# A nanobody against a GNAT family acetyltransferase

The surface covered by this nanobody lay on a GNAT family acetyltransferase from Eubacteriales. One part of it was a helix, lined with acidic side chains around a tryptophan. Beside that ran a strand, which offered hydrophobic side chains and backbone groups free to form hydrogen bonds. All the structures and binding outcomes here were predicted by a model, and none was measured.

The target sequence: MIQNDDILNMNFYKKEKFTGSYQGMRYLIQKDQEEDAEDENVKHDIFRVTIWPGPYNFASTADDLKSSAVFPFTPEGKEQVVDWLNEQWSARRTEWPGR

The starting nanobody: QVQLQESGGGLVQPGGSLRLSCAASGFTISDHTMYWVRQAPEKGLEWVSVIFALSGKTYYADSVKGRFTVSRDNAKNTLYLQMNSLKPEDAAQYYCAKNDPYSGTRAKLVRGQGTQVTVSS

Predicted starting complex, target first:
């Protein structure tokens, strides 16, 4: 399973994004800022996480193979990212190429 | 069409309890990670709680741990937040929200109009 320490610390994401993989599932984690869909005056920092089946990188993979989710840009949100990645891997096992 | 409608807010004394409800339509809540978020005047949006779709695992902000409980009733397609031992700092507009993990690369939090919680002596 993906562990919280596998996806680096909060300070990394202030400047960088991280691409990793787990048993056929590729993922991209980045900091972003998002206006709320119902209230344009509400903005917040988020983690944006995108997953897709390997073996190709983000740019070489068709967007319709990608799924994404957002989480708070906090240490608690980082734990949520880890749990979501593991849940998506487990729930959608047939979509990830064999390991 | 996706809609989220929060209810159950109101005025309560410190130490009191409220149960918030979020009625969902246009999607099945058990298929999605669901959130409670809140906003107080002059503060940013605070993520209060989450319940994950498949595992049912829950997370809470440190400020509410042990006092708030998120749950869902799949038969009613409704998300709940049980709030106990309320404090003045819990006063805020509370929103339920969903994360849409199958929307390609452009996921957003989608939320309802909110329900106001006021805590005063």
């Amino acid at each position: 399973m993906i562990q919280n320490d596998d996806i680096l610390n909060m300070n990394f994401y202030k400047k960088e994004k991280f691409t990793g993989s787990y048993q056929g599932m590729r993922y991209l984690i980045q900091k972003d800022q998002e206006e709320d869909a119902e209230d344009e005056n509400v903005k917040h920092d988020i983690f944006r996480v995108t997953i897709w089946p390997g073996p190709y990188n983000f740019a070489s993979t068709a967007d319709d193979l990608k799924s994404s989710a957002v989480f708070p840009f906090t240490p608690e949100g980082k734990e949520q990212v880890v749990d979501w990645l593991n849940e998506q891997w487990s729930a959608r096992r047939t979509e990830w190429p064999g390991r | 069409q996706v809609q989220l409608q929060e209810s159950g807010g109101g005025l309560v004394q410190p130490g009191g309890s409220l149960r918030l409800s979020c009625a969902a339509s246009g999607f099945t809540i058990s298929d999605h990670t669901m959130y409670w978020v809140r906003q107080a005047p002059e503060k940013g949006l605070e993520w209060v709680s989450v319940i994950f779709a498949l595992s049912g695992k829950t997370y809470y902000a440190d400020s509410v741990k042990g006092r708030f409980t998120v749950s869902r009733d799949n038969a009613k397609n409704t998300l709940y937040l049980q709030m106990n031992s309320l404090k003045p700092e819990d006063a805020a507009q509370y929103y339920c929200a969903k994360n849409d993990p199958y929307s390609g690369t452009r996921a957003k939090l989608v939320r309802g109009q909110g329900t106001q919680v006021t805590v005063s002596s």

Residues are numbered sequentially along each chain, not by an antibody scheme. At the start, the binder's CDR2 loop lay against the helix, around target Asp83, Trp84 and Glu87, while CDR3 met the strand from target Ser68 to Val70. In each round a script made one mutation in the incumbent, the best binder so far, and the variant was compared with it.

## 1. Histidine in place of Leu54

Consider histidine in place of Leu54, in CDR2, which tended to leave predicted binding alone. Leucine had rested against target Glu87 and Ala91, with its backbone hydrogen-bonded to Glu87. In a shifted pose, histidine met target Arg92 instead, and binder Thr33 bonded to target Trp84. The exchange was apparently an even one, and the starting design stayed.

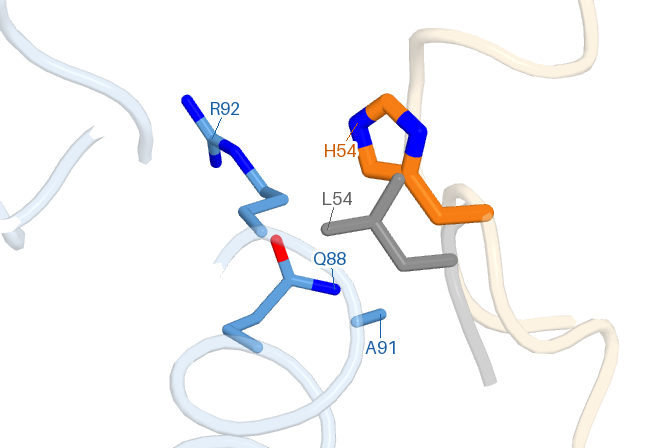
Histidine (orange) in place of Leu54 (gray), with the old binder overlaid on the new pose and target Gln88, Ala91 and Arg92 in blue. Here and below, any dashes link polar atoms that lie close in one sampled model; the description keeps to bonds found in a majority of the models.

## 2. Arginine in place of Gly104

With arginine in place of Gly104, in CDR3, modelled target engagement was comparable to the incumbent's. The backbone hydrogen bonds to target Ser68 survived, and the new side chain reached target Asp63 and Asp64. A positive charge might seem ideal beside those acids, but no salt bridge formed. Glycine was retained.

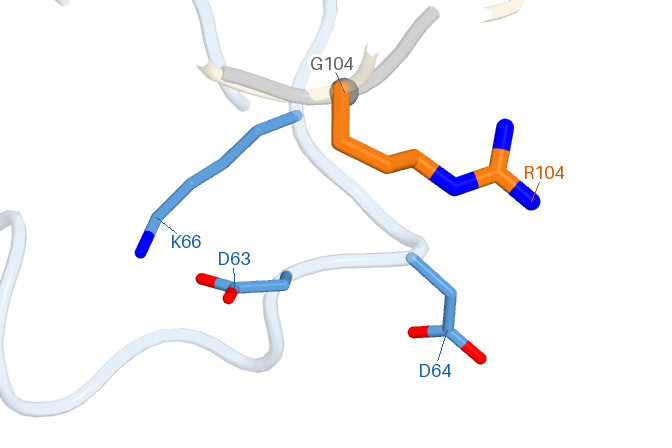
Arginine in place of Gly104, with target Asp63, Asp64 and Lys66.

## 3. Phenylalanine in place of Ile29

Consider phenylalanine in place of Ile29, in CDR1. Relative to the incumbent, predicted affinity was raised. Neither residue made steady contact with the target, so the contacts did not explain the gain. The larger ring may have supported the loop from within the nanobody. This variant became the incumbent.

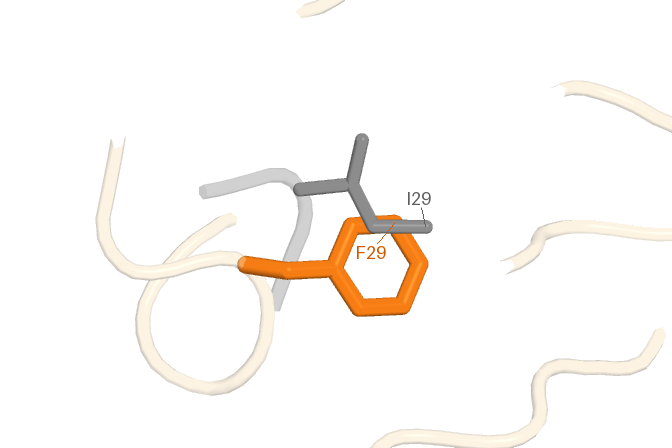
Phenylalanine in place of Ile29, with no target residue near enough to draw.

## 4. Tyrosine in place of Gly104

Tyrosine in place of Gly104 appeared to impair binding in the model. Glycine had held target Ser68 through its backbone, but the variant could not be placed reliably, so its contacts were unknown. A rigid ring may have been harder to accommodate than flexible arginine. The mutation was dropped.

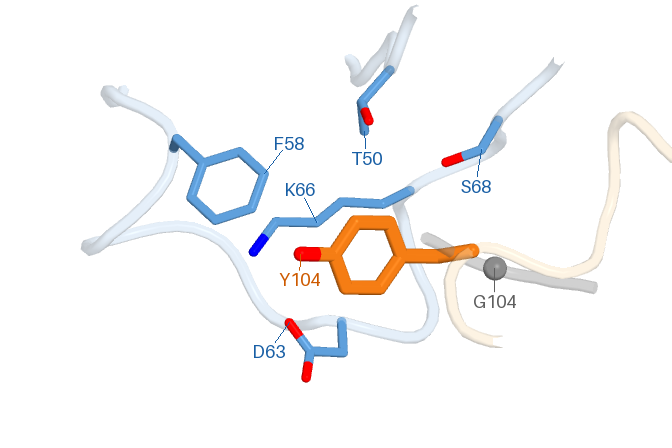
Tyrosine in place of Gly104, with target Phe58, Asp63, Lys66 and Ser68.

## 5. Alanine in place of Val50

Consider alanine in place of Val50, in CDR2, which made little difference to predicted binding. Valine had pressed against target Gln80, whereas the shorter alanine only grazed it, and binder Tyr35 lost touch with target Phe71. Those contacts seemed to contribute little. The incumbent kept its valine.

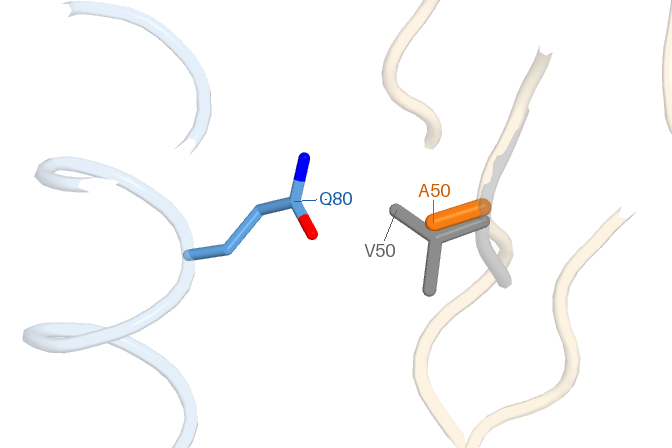
Alanine in place of Val50, with target Gln80.

## 6. Tryptophan in place of Arg106

With tryptophan in place of Arg106, in CDR3, computed engagement was reduced. Arginine had formed a salt bridge with target Asp32 and a backbone bond to Ser68, although it sat near the target's positive Arg48. Tryptophan spread across target Glu34, Val70, Phe71 and Pro72, but the pose moved and binder Asn99 lost its hold on the strand. The new packing probably did not repay the lost polar contacts, and arginine stayed.

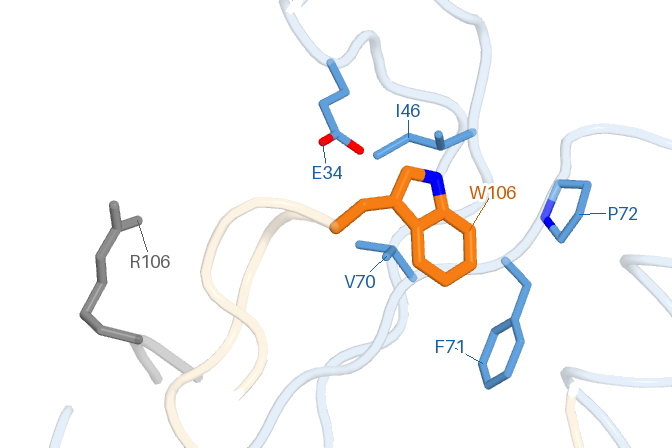
Tryptophan in place of Arg106, with the old binder overlaid on the new pose beside target Glu34, Val70, Phe71 and Pro72.

## 7. Histidine in place of Tyr59

Consider histidine in place of Tyr59, in CDR2. Predicted affinity was neither raised nor lowered. Like tyrosine, histidine lay against target Glu79 and Gln80 and hydrogen-bonded to Asp83, suggesting that a smaller polar ring could do the same job. The incumbent was unchanged.

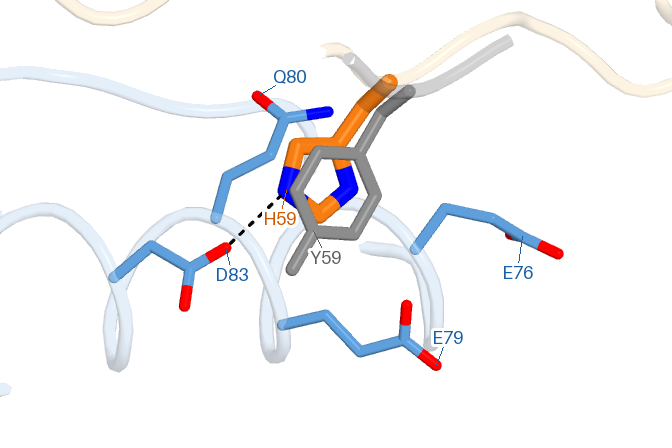
Histidine in place of Tyr59, with target Glu79, Gln80 and Asp83.

## 8. Threonine in place of Pro101

Threonine in place of Pro101, in CDR3, appeared to improve modelled binding greatly. Proline had only brushed target Ser67, Ser68 and Trp84. Threonine settled against Ser68 and Trp84, and bonded to the backbone of Ser68 through both its own backbone and its side chain.

Proline has no amide hydrogen to donate, whereas threonine has both that hydrogen and a hydroxyl, which plausibly suited an exposed strand much better. The new incumbent carried Phe29 and Thr101.

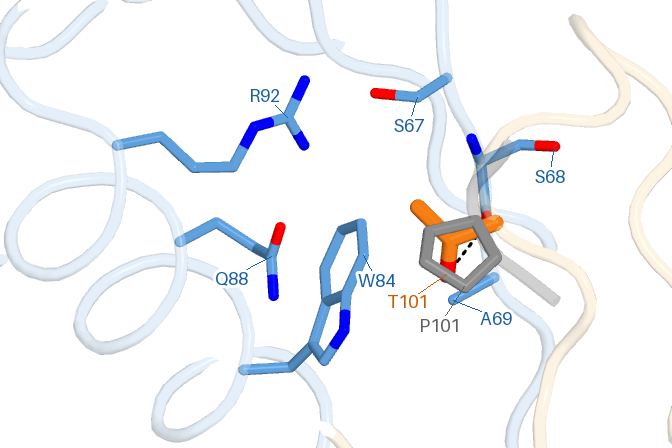
Threonine in place of Pro101, with target Ser67, Ser68, Ala69 and Trp84.

## 9. Leucine in place of Phe52

Consider leucine in place of Phe52, in CDR2, which worsened predicted binding sharply. The phenyl ring had covered target Gln80, Asp83, Trp84 and Glu87. Leucine reached only Asp83 and Glu87, and binder Thr101 lost its hydrogen bonds to target Ser68. Hydrophobicity alone was apparently not enough here, and phenylalanine stayed.

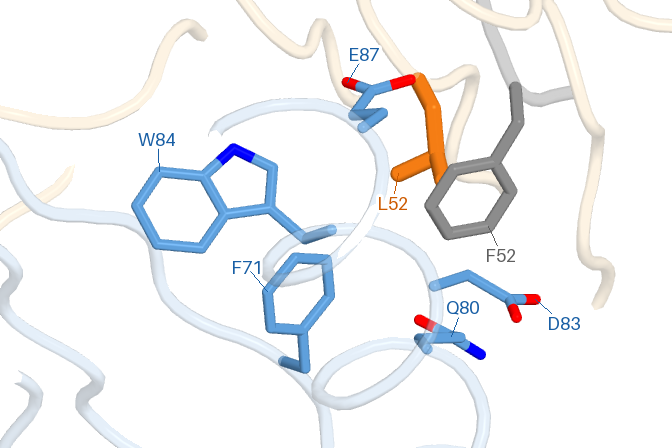
Leucine in place of Phe52, with target Gln80, Asp83, Trp84 and Glu87.

## 10. Lysine in place of Tyr59

With lysine in place of Tyr59, predicted engagement was greatly reduced. Lysine formed salt bridges with target Glu79 and Asp83, but gave up tyrosine's contact with Gln80, and binder Thr101 lost its backbone pairing with target Ser68. Exposed charges must shed water to pair, so the bridges may have been worth less than a fitted ring. The variant was set aside.

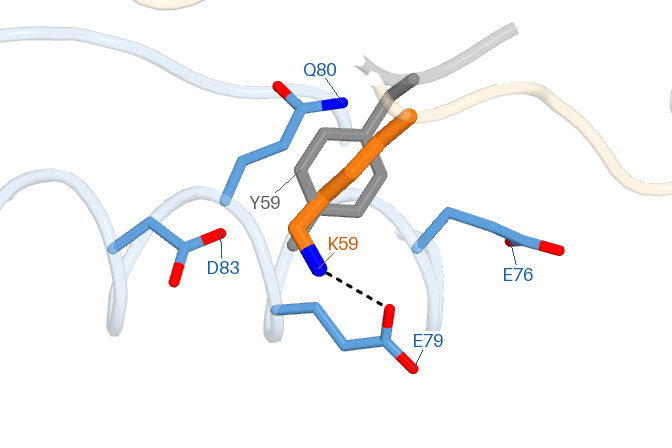
Lysine in place of Tyr59, with target Glu79, Gln80 and Asp83.

## 11. Histidine in place of Leu109

Consider histidine in place of Leu109, in CDR3. Relative to the incumbent, computed affinity was much lower. Leucine had leaned on target Val70, whereas histidine hydrogen-bonded to target Glu34. The binder's framework Trp47 also came away from target Val70 and Phe71. Uncovering that hydrophobic patch probably cost more than the polar contacts returned, and leucine was kept.

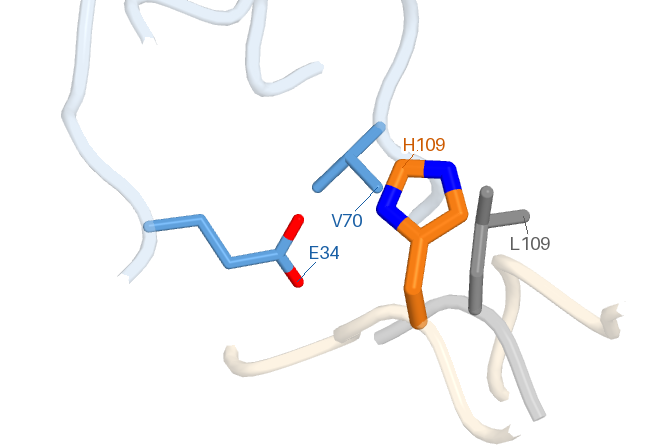
Histidine in place of Leu109, with target Glu34 and Val70.

## 12. Aspartate in place of Tyr59

Aspartate in place of Tyr59 appeared to impair predicted binding severely. The model found no trustworthy placement, so new contacts could not be read. Tyrosine had sat against target Glu79 and Asp83, and replacing its ring with another negative charge probably added repulsion to lost packing. The incumbent stood.

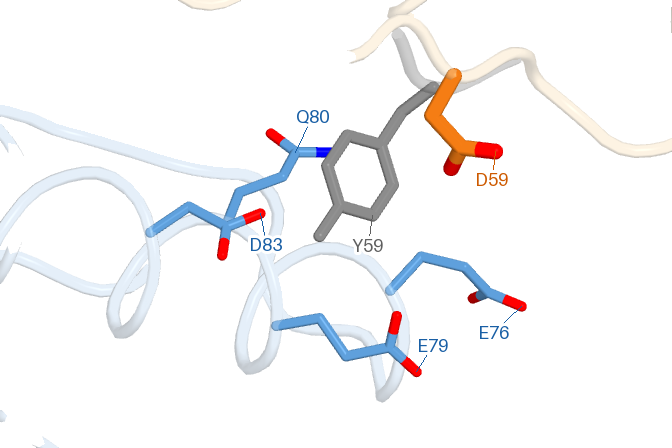
Aspartate in place of Tyr59, with the variant overlaid on the earlier pose beside target Glu76, Glu79, Gln80 and Asp83.

## 13. Asparagine in place of Ser55

Consider asparagine in place of Ser55, in CDR2, which tended to worsen modelled binding. Serine's backbone had bonded to target Glu87, but asparagine made no lasting contact, and neighbouring Leu54 parted from target Ala91. The larger side chain may have disturbed the turn that presented this backbone to the helix. Serine remained.

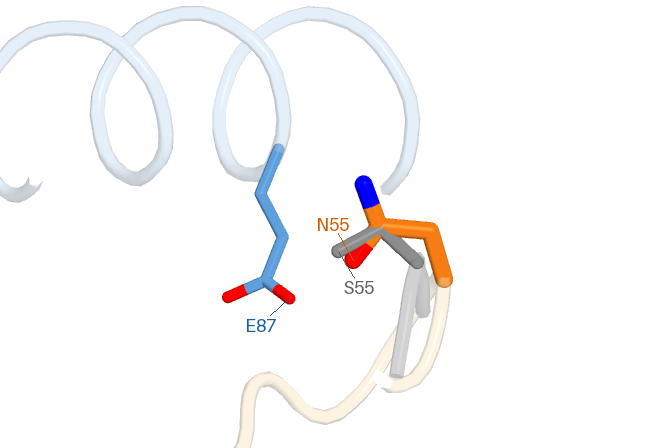
Asparagine in place of Ser55, with target Glu87.

## 14. Histidine in place of Asn99

With histidine in place of Asn99, in CDR3, predicted engagement was reduced. Histidine preserved the contact with target Ala69 and the bond to the backbone of Val70, and also reached Phe71. Further along the binder loop, however, Thr101 lost its bonds to target Ser68, and Tyr102 took over the backbone pairing. That slip may explain the loss, and asparagine was kept.

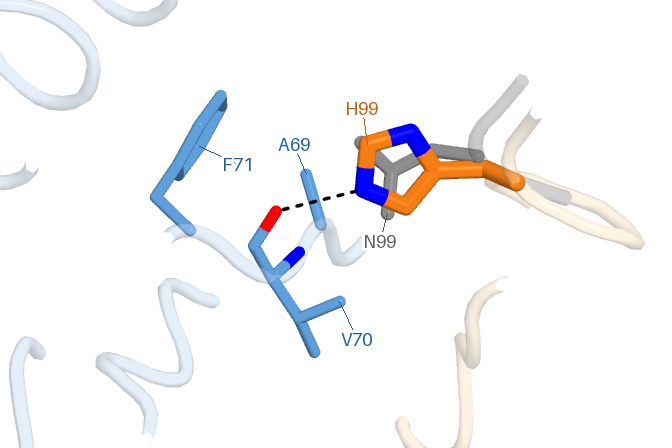
Histidine in place of Asn99, with target Ala69, Val70 and Phe71.

## 15. Methionine in place of Phe52

Consider methionine in place of Phe52. Expected affinity stayed level with the incumbent's. Methionine gave up target Gln80 but still touched Asp83, Trp84 and Glu87. Its long, flexible chain thus reached the tryptophan that leucine had missed, suggesting that this contact mattered more than aromaticity. Phenylalanine stayed in the incumbent.

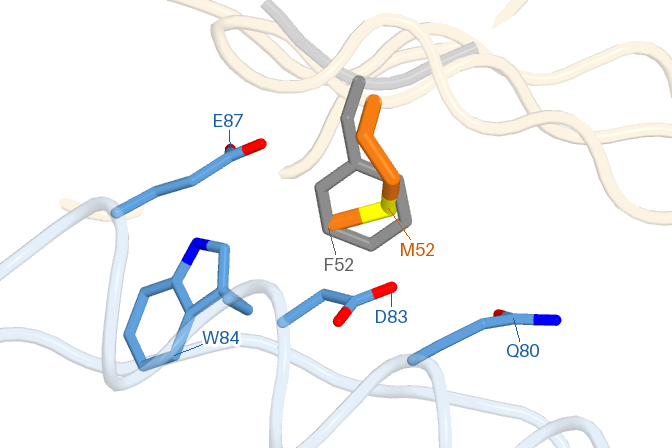
Methionine in place of Phe52, with target Gln80, Asp83, Trp84 and Glu87.

## 16. Proline in place of Tyr59

Proline in place of Tyr59 appeared to weaken binding greatly in the model. It kept none of tyrosine's contacts with target Glu79, Gln80 and Asp83, and binder Thr101 let go of target Ser68. Proline lacked the reach of tyrosine and may also have distorted the local backbone. It was not carried forward.

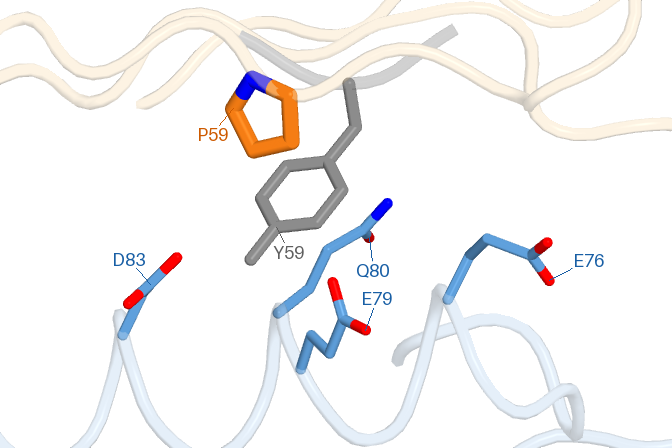
Proline in place of Tyr59, with target Glu79, Gln80 and Asp83.

## 17. Tyrosine in place of Phe52

Consider tyrosine in place of Phe52, which worsened predicted binding by a wide margin. Of phenylalanine's partners, only target Asp83 remained, and binder Tyr59 separated from target Gln80. The added hydroxyl may have found no room against the helix. As with leucine, a large loss accompanied separation from target Trp84. The incumbent held.

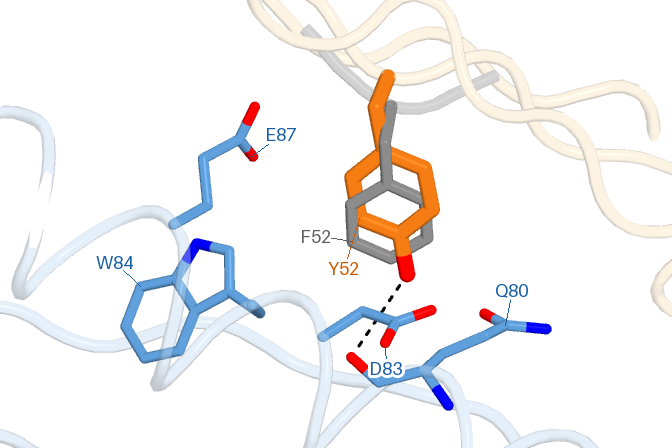
Tyrosine in place of Phe52, with target Gln80, Asp83, Trp84 and Glu87.

## 18. Glutamine in place of Gly104

With glutamine in place of Gly104, computed engagement fell far below the incumbent's. Like arginine earlier, glutamine kept the backbone bonds to target Ser68 and touched Asp63 and Asp64. This time, binder Thr101 lost part of its grip on Ser68, and binder Tyr102 lost a bond to target Arg92. Arginine had been tried before Thr101 arrived, so either the side chain or the altered loop could account for the difference. Glycine stayed.

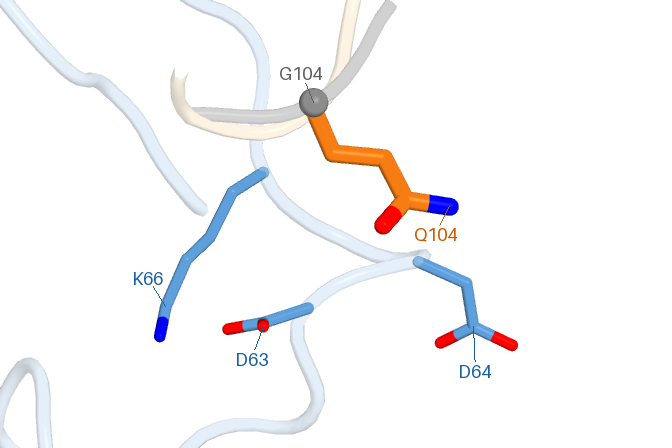
Glutamine in place of Gly104, with target Asp63, Asp64 and Lys66.

## 19. Isoleucine in place of Tyr35

Consider isoleucine in place of Tyr35, in CDR1. Relative to the incumbent, predicted affinity was raised. Tyrosine had rested on target Phe71, while isoleucine had no steady partner on the target. Elsewhere, binder Asn99 gained backbone pairing with target Val70, and binder Asp100 and Lys57 settled against target Ala69 and Asp83, respectively.

Other contacts disappeared, including binder Thr33's bond to target Glu87, so the cause was uncertain. The smaller residue may have let CDR3 sit better along the strand. The mutation was kept.

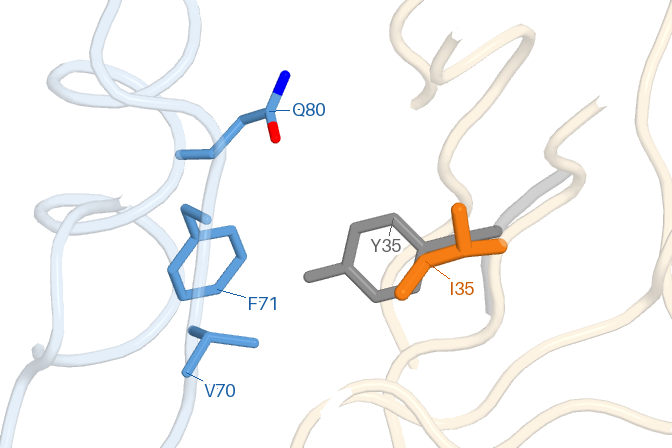
Isoleucine in place of Tyr35, with target Val70, Phe71 and Gln80.

## The final design and what the target wanted

The best design carried phenylalanine in place of Ile29, isoleucine in place of Tyr35 and threonine in place of Pro101. Its predicted binding was far better than the starting nanobody's, and its interface was modelled with confidence.

The final sequence: QVQLQESGGGLVQPGGSLRLSCAASGFTFSDHTMIWVRQAPEKGLEWVSVIFALSGKTYYADSVKGRFTVSRDNAKNTLYLQMNSLKPEDAAQYYCAKNDTYSGTRAKLVRGQGTQVTVSS

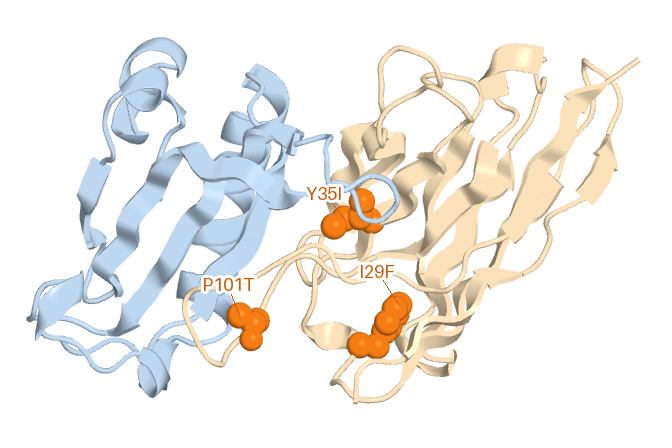
The whole final complex, with the target in pale blue, the binder in pale orange, and binder Phe29, Ile35 and Thr101 as orange spheres.

Along the target strand, the predictions favored a CDR3 that could pair backbone to backbone. Binder Asn99 met target Val70, while binder Thr101 and Gly104 met target Ser68, and threonine at 101 gave the largest gain. Histidine at 99, tyrosine or glutamine at 104, and tryptophan in place of Arg106 were all disfavored. Hydrophobic leucine was much preferred to histidine at 109, and framework Trp47 covered target Phe71 and Pro72.

On the helix, the predictions favored a nonpolar residue at binder position 52 that could reach target Trp84: phenylalanine or methionine, rather than leucine or tyrosine. Position 59 called for a polar ring, tyrosine or histidine, that could bond to target Asp83, while lysine, aspartate and proline were costly there. At 55, serine was preferred to asparagine and kept the binder backbone bonded to target Glu87.

In CDR1, the predictions favored Phe29 and Ile35, although neither steadily touched the target. Across the interface, they favored close fit and intact backbone hydrogen bonds, and gave no reward for simply adding positive charge beside the target's acids.